The target is a toxin from Bacteroidota.

Target sequence: MPKYDFLISIKAKEDLQRIWEYTFENWSENQADDYYLSIVNKIEQICDHPFSGIDCDFIRAGYRKAWIKSHVIFYRLASNHTIEIIRILHQKQDVNPDLFL

Starting nanobody, numbered sequentially along the chain: QVQLVESGGGLVQPGGSLRLSCVASGFTSSDYSMNWFRQAPGKEREFVAGVDMLINKTYYADSVKGRFTVSRDDAKNTVYLQMNSLKPEDTGVYYCKRERVGRDDNLWGQGTQVTVSS

Every structure and every effect on binding described here was predicted by computation, and none was measured.

## Round 1: positions 54 and 103

The binder mutations L54→K and R103→Y together scored far below the starting design. L54, in CDR2, had rested against target Y36. R103, in CDR3, had formed salt bridges with target D5 and E44 and a hydrogen bond to the Y4 backbone. The variant could not be placed reliably. Either a charge at a greasy contact or the loss of the salt bridges could have been responsible.

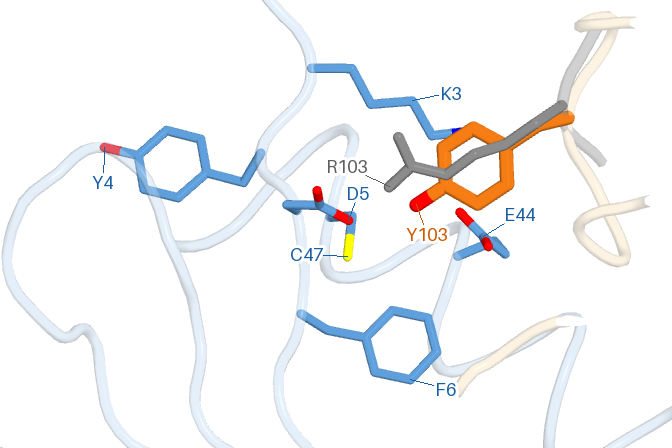
R103→Y laid onto the earlier pose near target K3, Y4, D5 and E44, with the old side chain gray, the new one orange and target residues blue. Here and below, any dashes link polar atoms that lie close in one sampled model; the text goes by what most predictions agree on, which may be fewer bonds.

## Round 2: positions 28 and 30

The calculation disfavored T28→Y with S30→L, both in CDR1. T28 had made no lasting contact, while S30 had leaned on target F6. Leucine might seem a natural partner for that ring, but no trustworthy pose emerged, and the contacts left the decline unexplained.

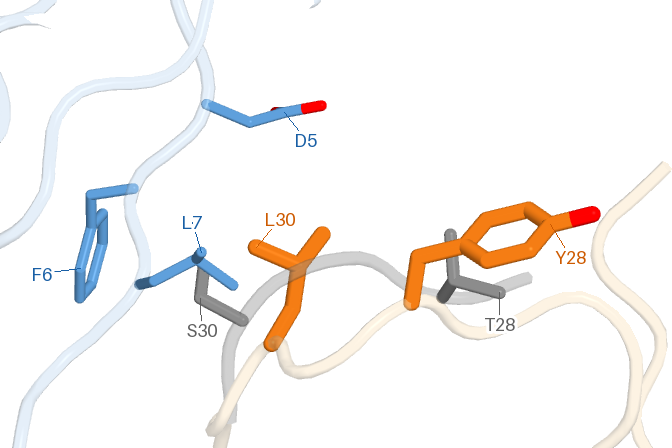
S30→L and T28→Y with target D5, F6 and L7.

## Round 3: positions 55 and 103

With I55→F and R103→S, predicted affinity decreased sharply. Binder I55 had nestled among target L16, Q17, W20 and Y36, where a rigid ring might fit poorly. Serine at 103 had neither the reach nor the charge for arginine's salt bridges. The binding arrangement became uncertain, and the two effects could not be separated.

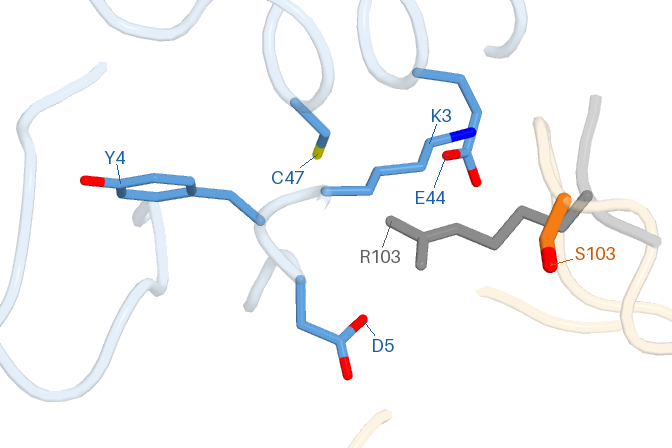
R103→S laid onto the earlier pose, with target K3, Y4, D5 and E44.

## Round 4: position 101

V101→N scored about level with the starting design. The CDR3 valine had lain against target V40 and N41, whereas the asparagine met W20 in a different binding pose. The tie therefore said little about whether a polar residue suited the original spot. The starting design remained the running best.

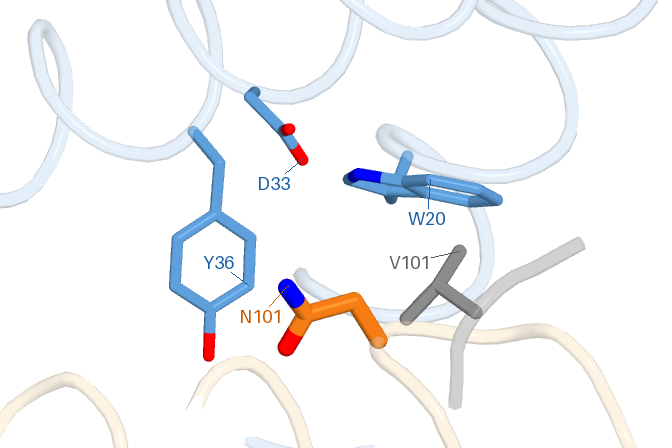
V101→N with the old binder laid onto the new pose, near target W20, D33 and Y36.

## Round 5: positions 59 and 100

Y59→R combined with R100→F was expected to give a weaker binder. Y59, in CDR2, had only grazed target D33, and R100, in CDR3, had paired with target D5. The swap offered a positive charge near one aspartate but removed it from the other, possibly a poor trade. No dependable model of the complex was available to check that.

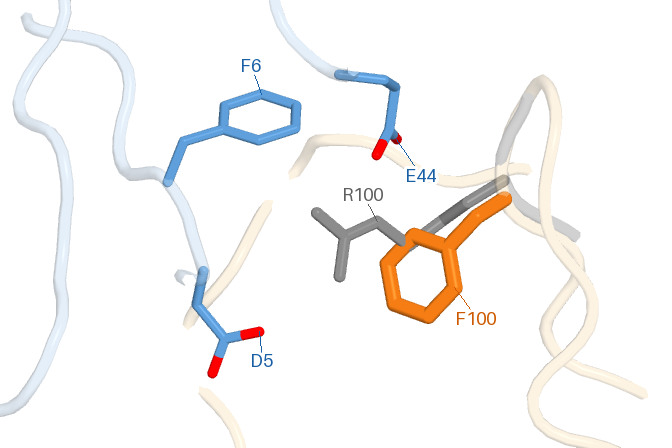
R100→F with target D5, F6 and E44.

## Round 6: positions 59 and 103

The pair Y59→W and R103→M was strongly disfavored by the calculation, and no convincing pose was found. Methionine is long and flexible like arginine, but cannot form salt bridges with target D5 and E44. Every variant lacking R103 had so far fared badly, which cast suspicion on that loss, although each had carried another mutation, here a bulkier ring beside target D33.

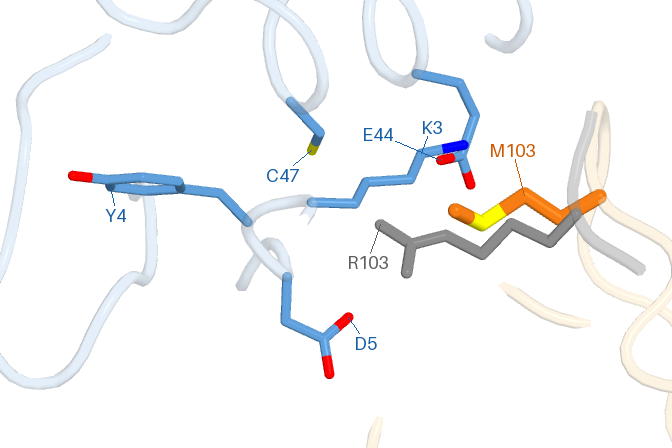
R103→M laid onto the earlier pose, with target K3, Y4, D5 and E44.

## Round 7: positions 53 and 56

Predicted affinity increased with M53→Y and N56→D. Neither original CDR2 residue had touched the target consistently. The new Y53 settled against target F6, and binder L54 gained contact with target V40, while D56 still had no regular partner. Better nonpolar packing was a plausible cause, though neither mutation could be credited alone. Both were carried forward in the new running best.

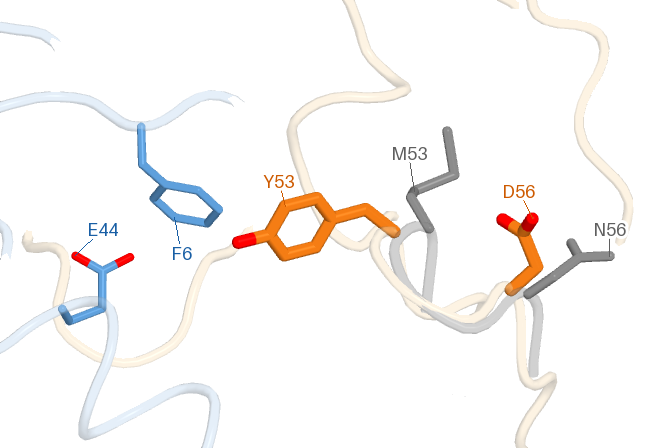
M53→Y and N56→D with target F6 and E44.

## Round 8: position 59

Y59→L scored below the running best. In that design, binder Y59 had both touched target D33 and hydrogen-bonded to it. Leucine kept the touch but had no hydroxyl to offer the carboxylate, which may explain the drop. Contacts also shifted elsewhere: binder L54 and V101 left target V40, and new ones, including a hydrogen bond from binder K65 to target N30, did not compensate.

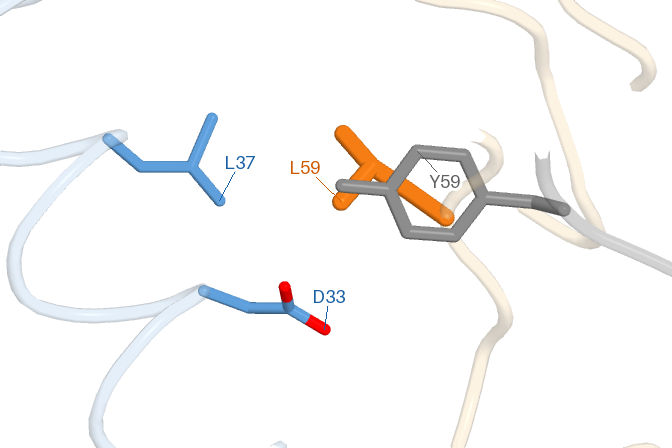
Y59→L with target D33 and L37.

## Round 9: positions 57 and 100

The variant carrying K57→Y and R100→V was expected to be a much weaker binder. K57, in CDR2, had lain along target W20 and formed a salt bridge with E29, while R100 had paired with target D5 and E44. No reliable pose remained. Removing positive charge from both acidic patches probably hurt, though each mutation's share was unknown.

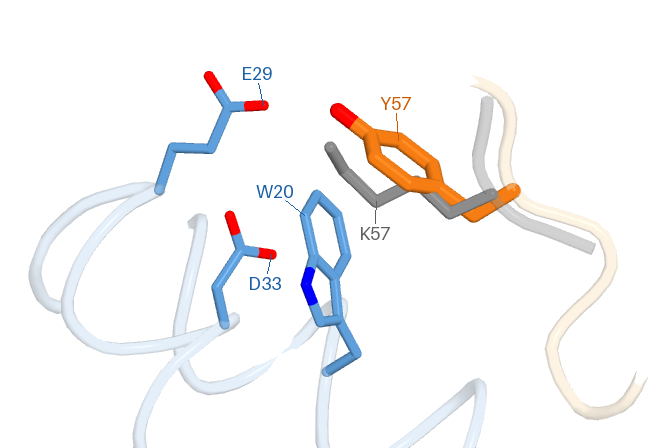
K57→Y laid onto the earlier pose, with target W20, E29 and D33.

## Round 10: position 54

L54→M brought a large decrease in predicted affinity. Binder L54 had occupied a hydrophobic patch formed by target F6, I8, L16, Y36 and V40, and with methionine the complex could not be modelled with confidence. Since both residues are nonpolar, the result suggested that the patch needed leucine's compact, branched shape as well as its greasiness.

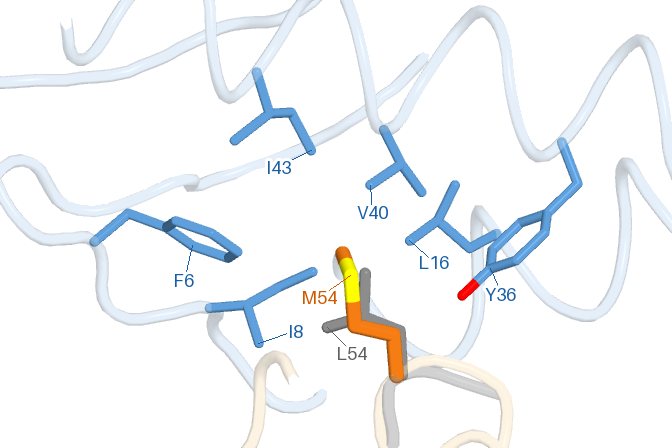
L54→M laid onto the earlier pose, among target F6, I8, L16, Y36 and V40.

## Round 11: position 52

The calculation favored D52→A, in CDR2. The aspartate had hydrogen-bonded to target Y36, which alanine merely brushed. However, the backbone of binder Y53 now bonded to Y36, and that of binder D56 to target Q17, while L54 and V101 lost touch with target V40. Removing a charge that is costly to bury may have let the loop settle more comfortably. A52 joined the running best.

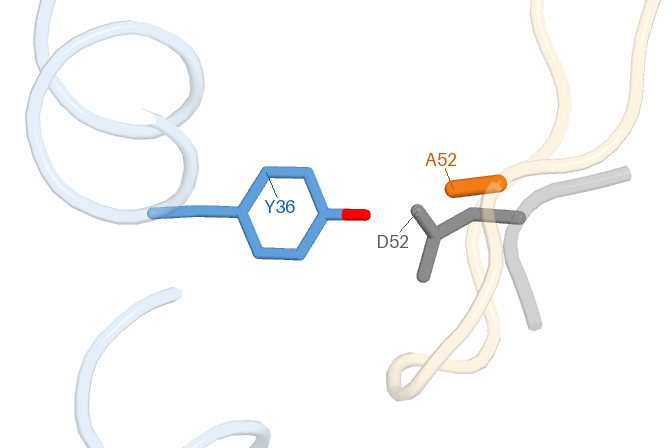
D52→A with target Y36.

## Round 12: position 53

Y53→M, which restored the original residue, scored far below the running best. Y53 had by now been resting on target V40 while bonding to Y36 through its backbone. Methionine did neither and only skimmed target K13. The bond between binder D56 and target Q17 also vanished. Despite some gains elsewhere, the loss of these backbone bonds suggested a less well seated CDR2.

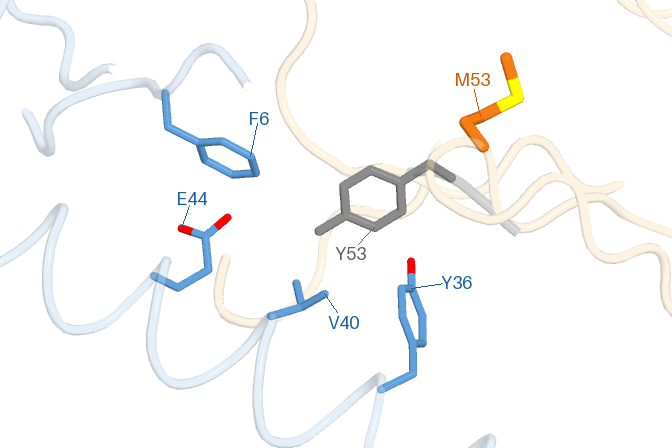
Y53→M with target F6, Y36, V40 and E44.

## Round 13: position 53

Predicted affinity decreased with Y53→R. Arginine kept the backbone bond to target Y36 and exchanged the V40 contact for packing on F6 and a salt bridge with E44. Binder R100 also gained a salt bridge with target D5. These contacts looked attractive and did not explain the decline, a reminder that added salt bridges need not improve a design.

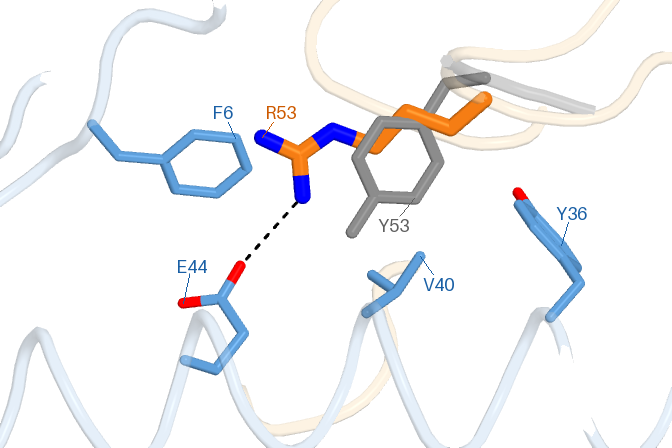
Y53→R with target F6, Y36, V40 and E44.

## Round 14: position 54

L54→N was heavily disfavored by the calculation. The leucine had been pressed against target F6 and L16, and the variant had no well-defined pose. Asparagine is similar in size, but its amide would find few hydrogen-bond partners there. Together with the methionine result, this pointed to a site selective for both shape and hydrophobicity.

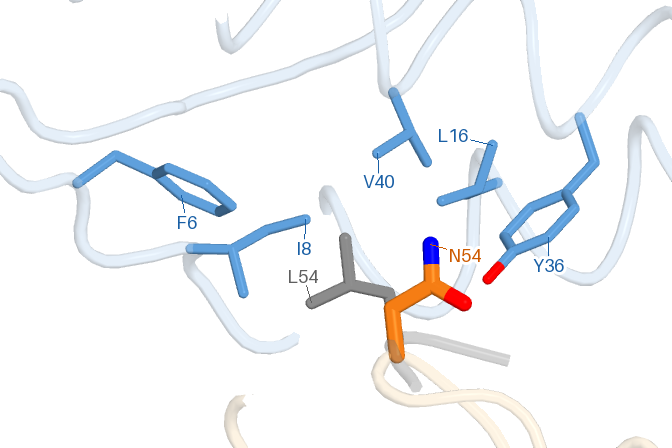
L54→N laid onto the earlier pose, among target F6, I8, L16, Y36 and V40.

## Round 15: positions 101 and 102

V101→L with G102→R yielded what was expected to be a weaker binder. Leucine added target V40 to valine's contact with N41, and arginine reached target E44 and Q45 and paired with D48. But the bond from glycine's backbone to target K3 was gone, and binder R103 no longer packed against E44. The larger residues may have disturbed CDR3, though neither was tested alone.

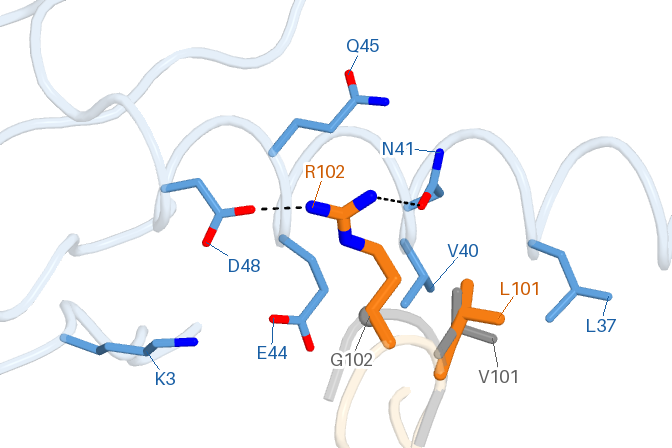
G102→R and V101→L with target K3, V40, N41, E44, Q45 and D48.

## Round 16: position 53

Y53→Q left predicted affinity about unchanged, and Y53 was retained. Glutamine gave up target V40 but kept the backbone bond to Y36. Elsewhere, binder S30, L54 and K57 gained contacts with target K13, I8 and D33, respectively, while Y59 lost its packing on D33. An aromatic ring at 53 thus seemed dispensable. The backbone bond may have mattered more, although arginine had shown that it was not sufficient.

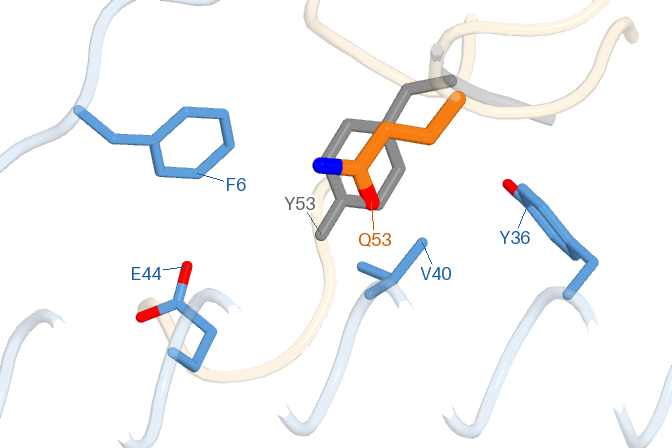
Y53→Q with target F6, Y36, V40 and E44.

## Round 17: position 103

The single mutation R103→L scored below the running best. Arginine's salt bridges with target D5 and E44 and its bond to the Y4 backbone disappeared, and leucine found no stable partner. Binder G102 also lost its bond to target K3. With the position now isolated, arginine's polar contacts appeared to outweigh any repulsion from the nearby positive charge of K3.

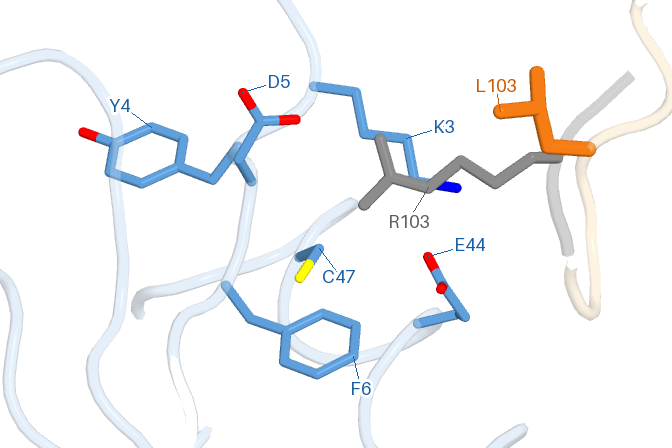
R103→L with target K3, Y4, D5 and E44.

## Round 18: position 31

Predicted affinity increased greatly with D31→Y, in CDR1. The aspartate had had no consistent contact. Tyrosine lay along target strand residues F6, L7 and I8 and hydrogen-bonded to the I8 backbone. Binder L54 also reached I8, and K57 and R100 gained salt bridges with target D33 and D5, respectively, although G102 lost its bond to K3. Tyrosine probably suited a strand offering both nonpolar surface and an available backbone group. This became the running best.

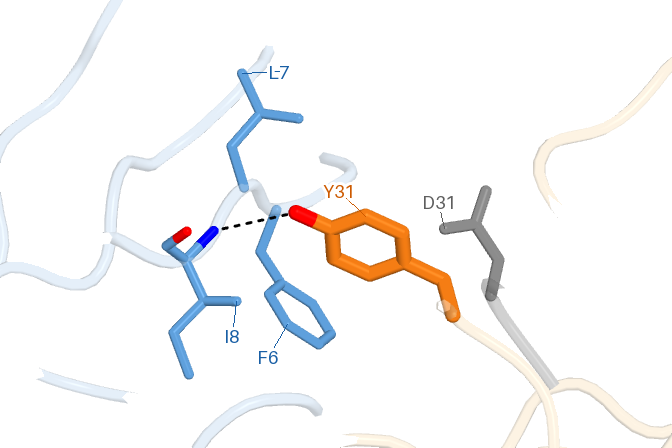
D31→Y with target F6, L7 and I8.

## Round 19: position 100

The calculation strongly disfavored R100→W. Binder R100 had bridged target D5 and E44 while lying against F6. Tryptophan could in principle pack on F6, but could not replace the charge, and no credible pose was obtained. This agreed with the earlier paired variants carrying phenylalanine or valine here, and suggested that the site needed a positive side chain.

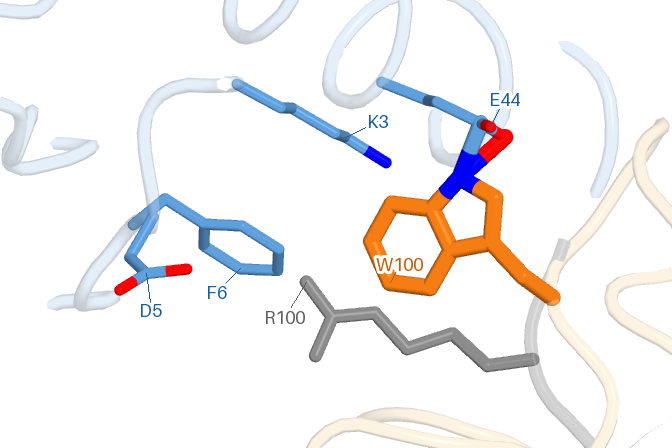
R100→W with target K3, D5, F6 and E44.

## The resulting design

The overall best came from round 18 and carried D31→Y, D52→A, M53→Y and N56→D. It scored far above the starting design, with a confidently predicted interface.

Final sequence: QVQLVESGGGLVQPGGSLRLSCVASGFTSSYYSMNWFRQAPGKEREFVAGVAYLIDKTYYADSVKGRFTVSRDDAKNTVYLQMNSLKPEDTGVYYCKRERVGRDDNLWGQGTQVTVSS

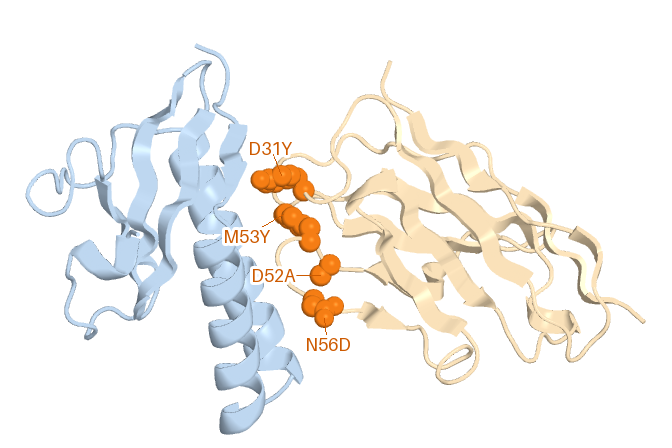
The whole final complex, with the target pale blue, the binder pale orange and side chains that differ from the start as orange spheres.

## What this target wants

The predictions favored a hydrophobic center with positive charges on either side. At the center, binder Y31 covered target F6, L7 and I8 and bonded to the strand's backbone. L54 fitted against F6, I8 and L16, where methionine and asparagine were both strongly disfavored. I55 lay among L16, Q17, W20 and Y36, though it was never changed alone.

On one side, the calculation favored arginines at binder positions 100 and 103, facing target D5 and E44. On the other, binder K57, also never changed alone, paired with target E29 and D33, and tyrosine was preferred to leucine at 59, probably for its hydrogen bond to D33. Within CDR2, alanine was favored over aspartate at 52, and tyrosine or glutamine over methionine or arginine at 53, with the loop's backbone bonding to target Y36 and Q17.

The predictions argued against neutralizing the CDR3 arginines, replacing L54, or enlarging 101 and 102 together, and extra salt bridges did not guarantee a gain. The largest predicted step forward came from giving an idle position beside the target's strand a side chain that could both pack and hydrogen-bond.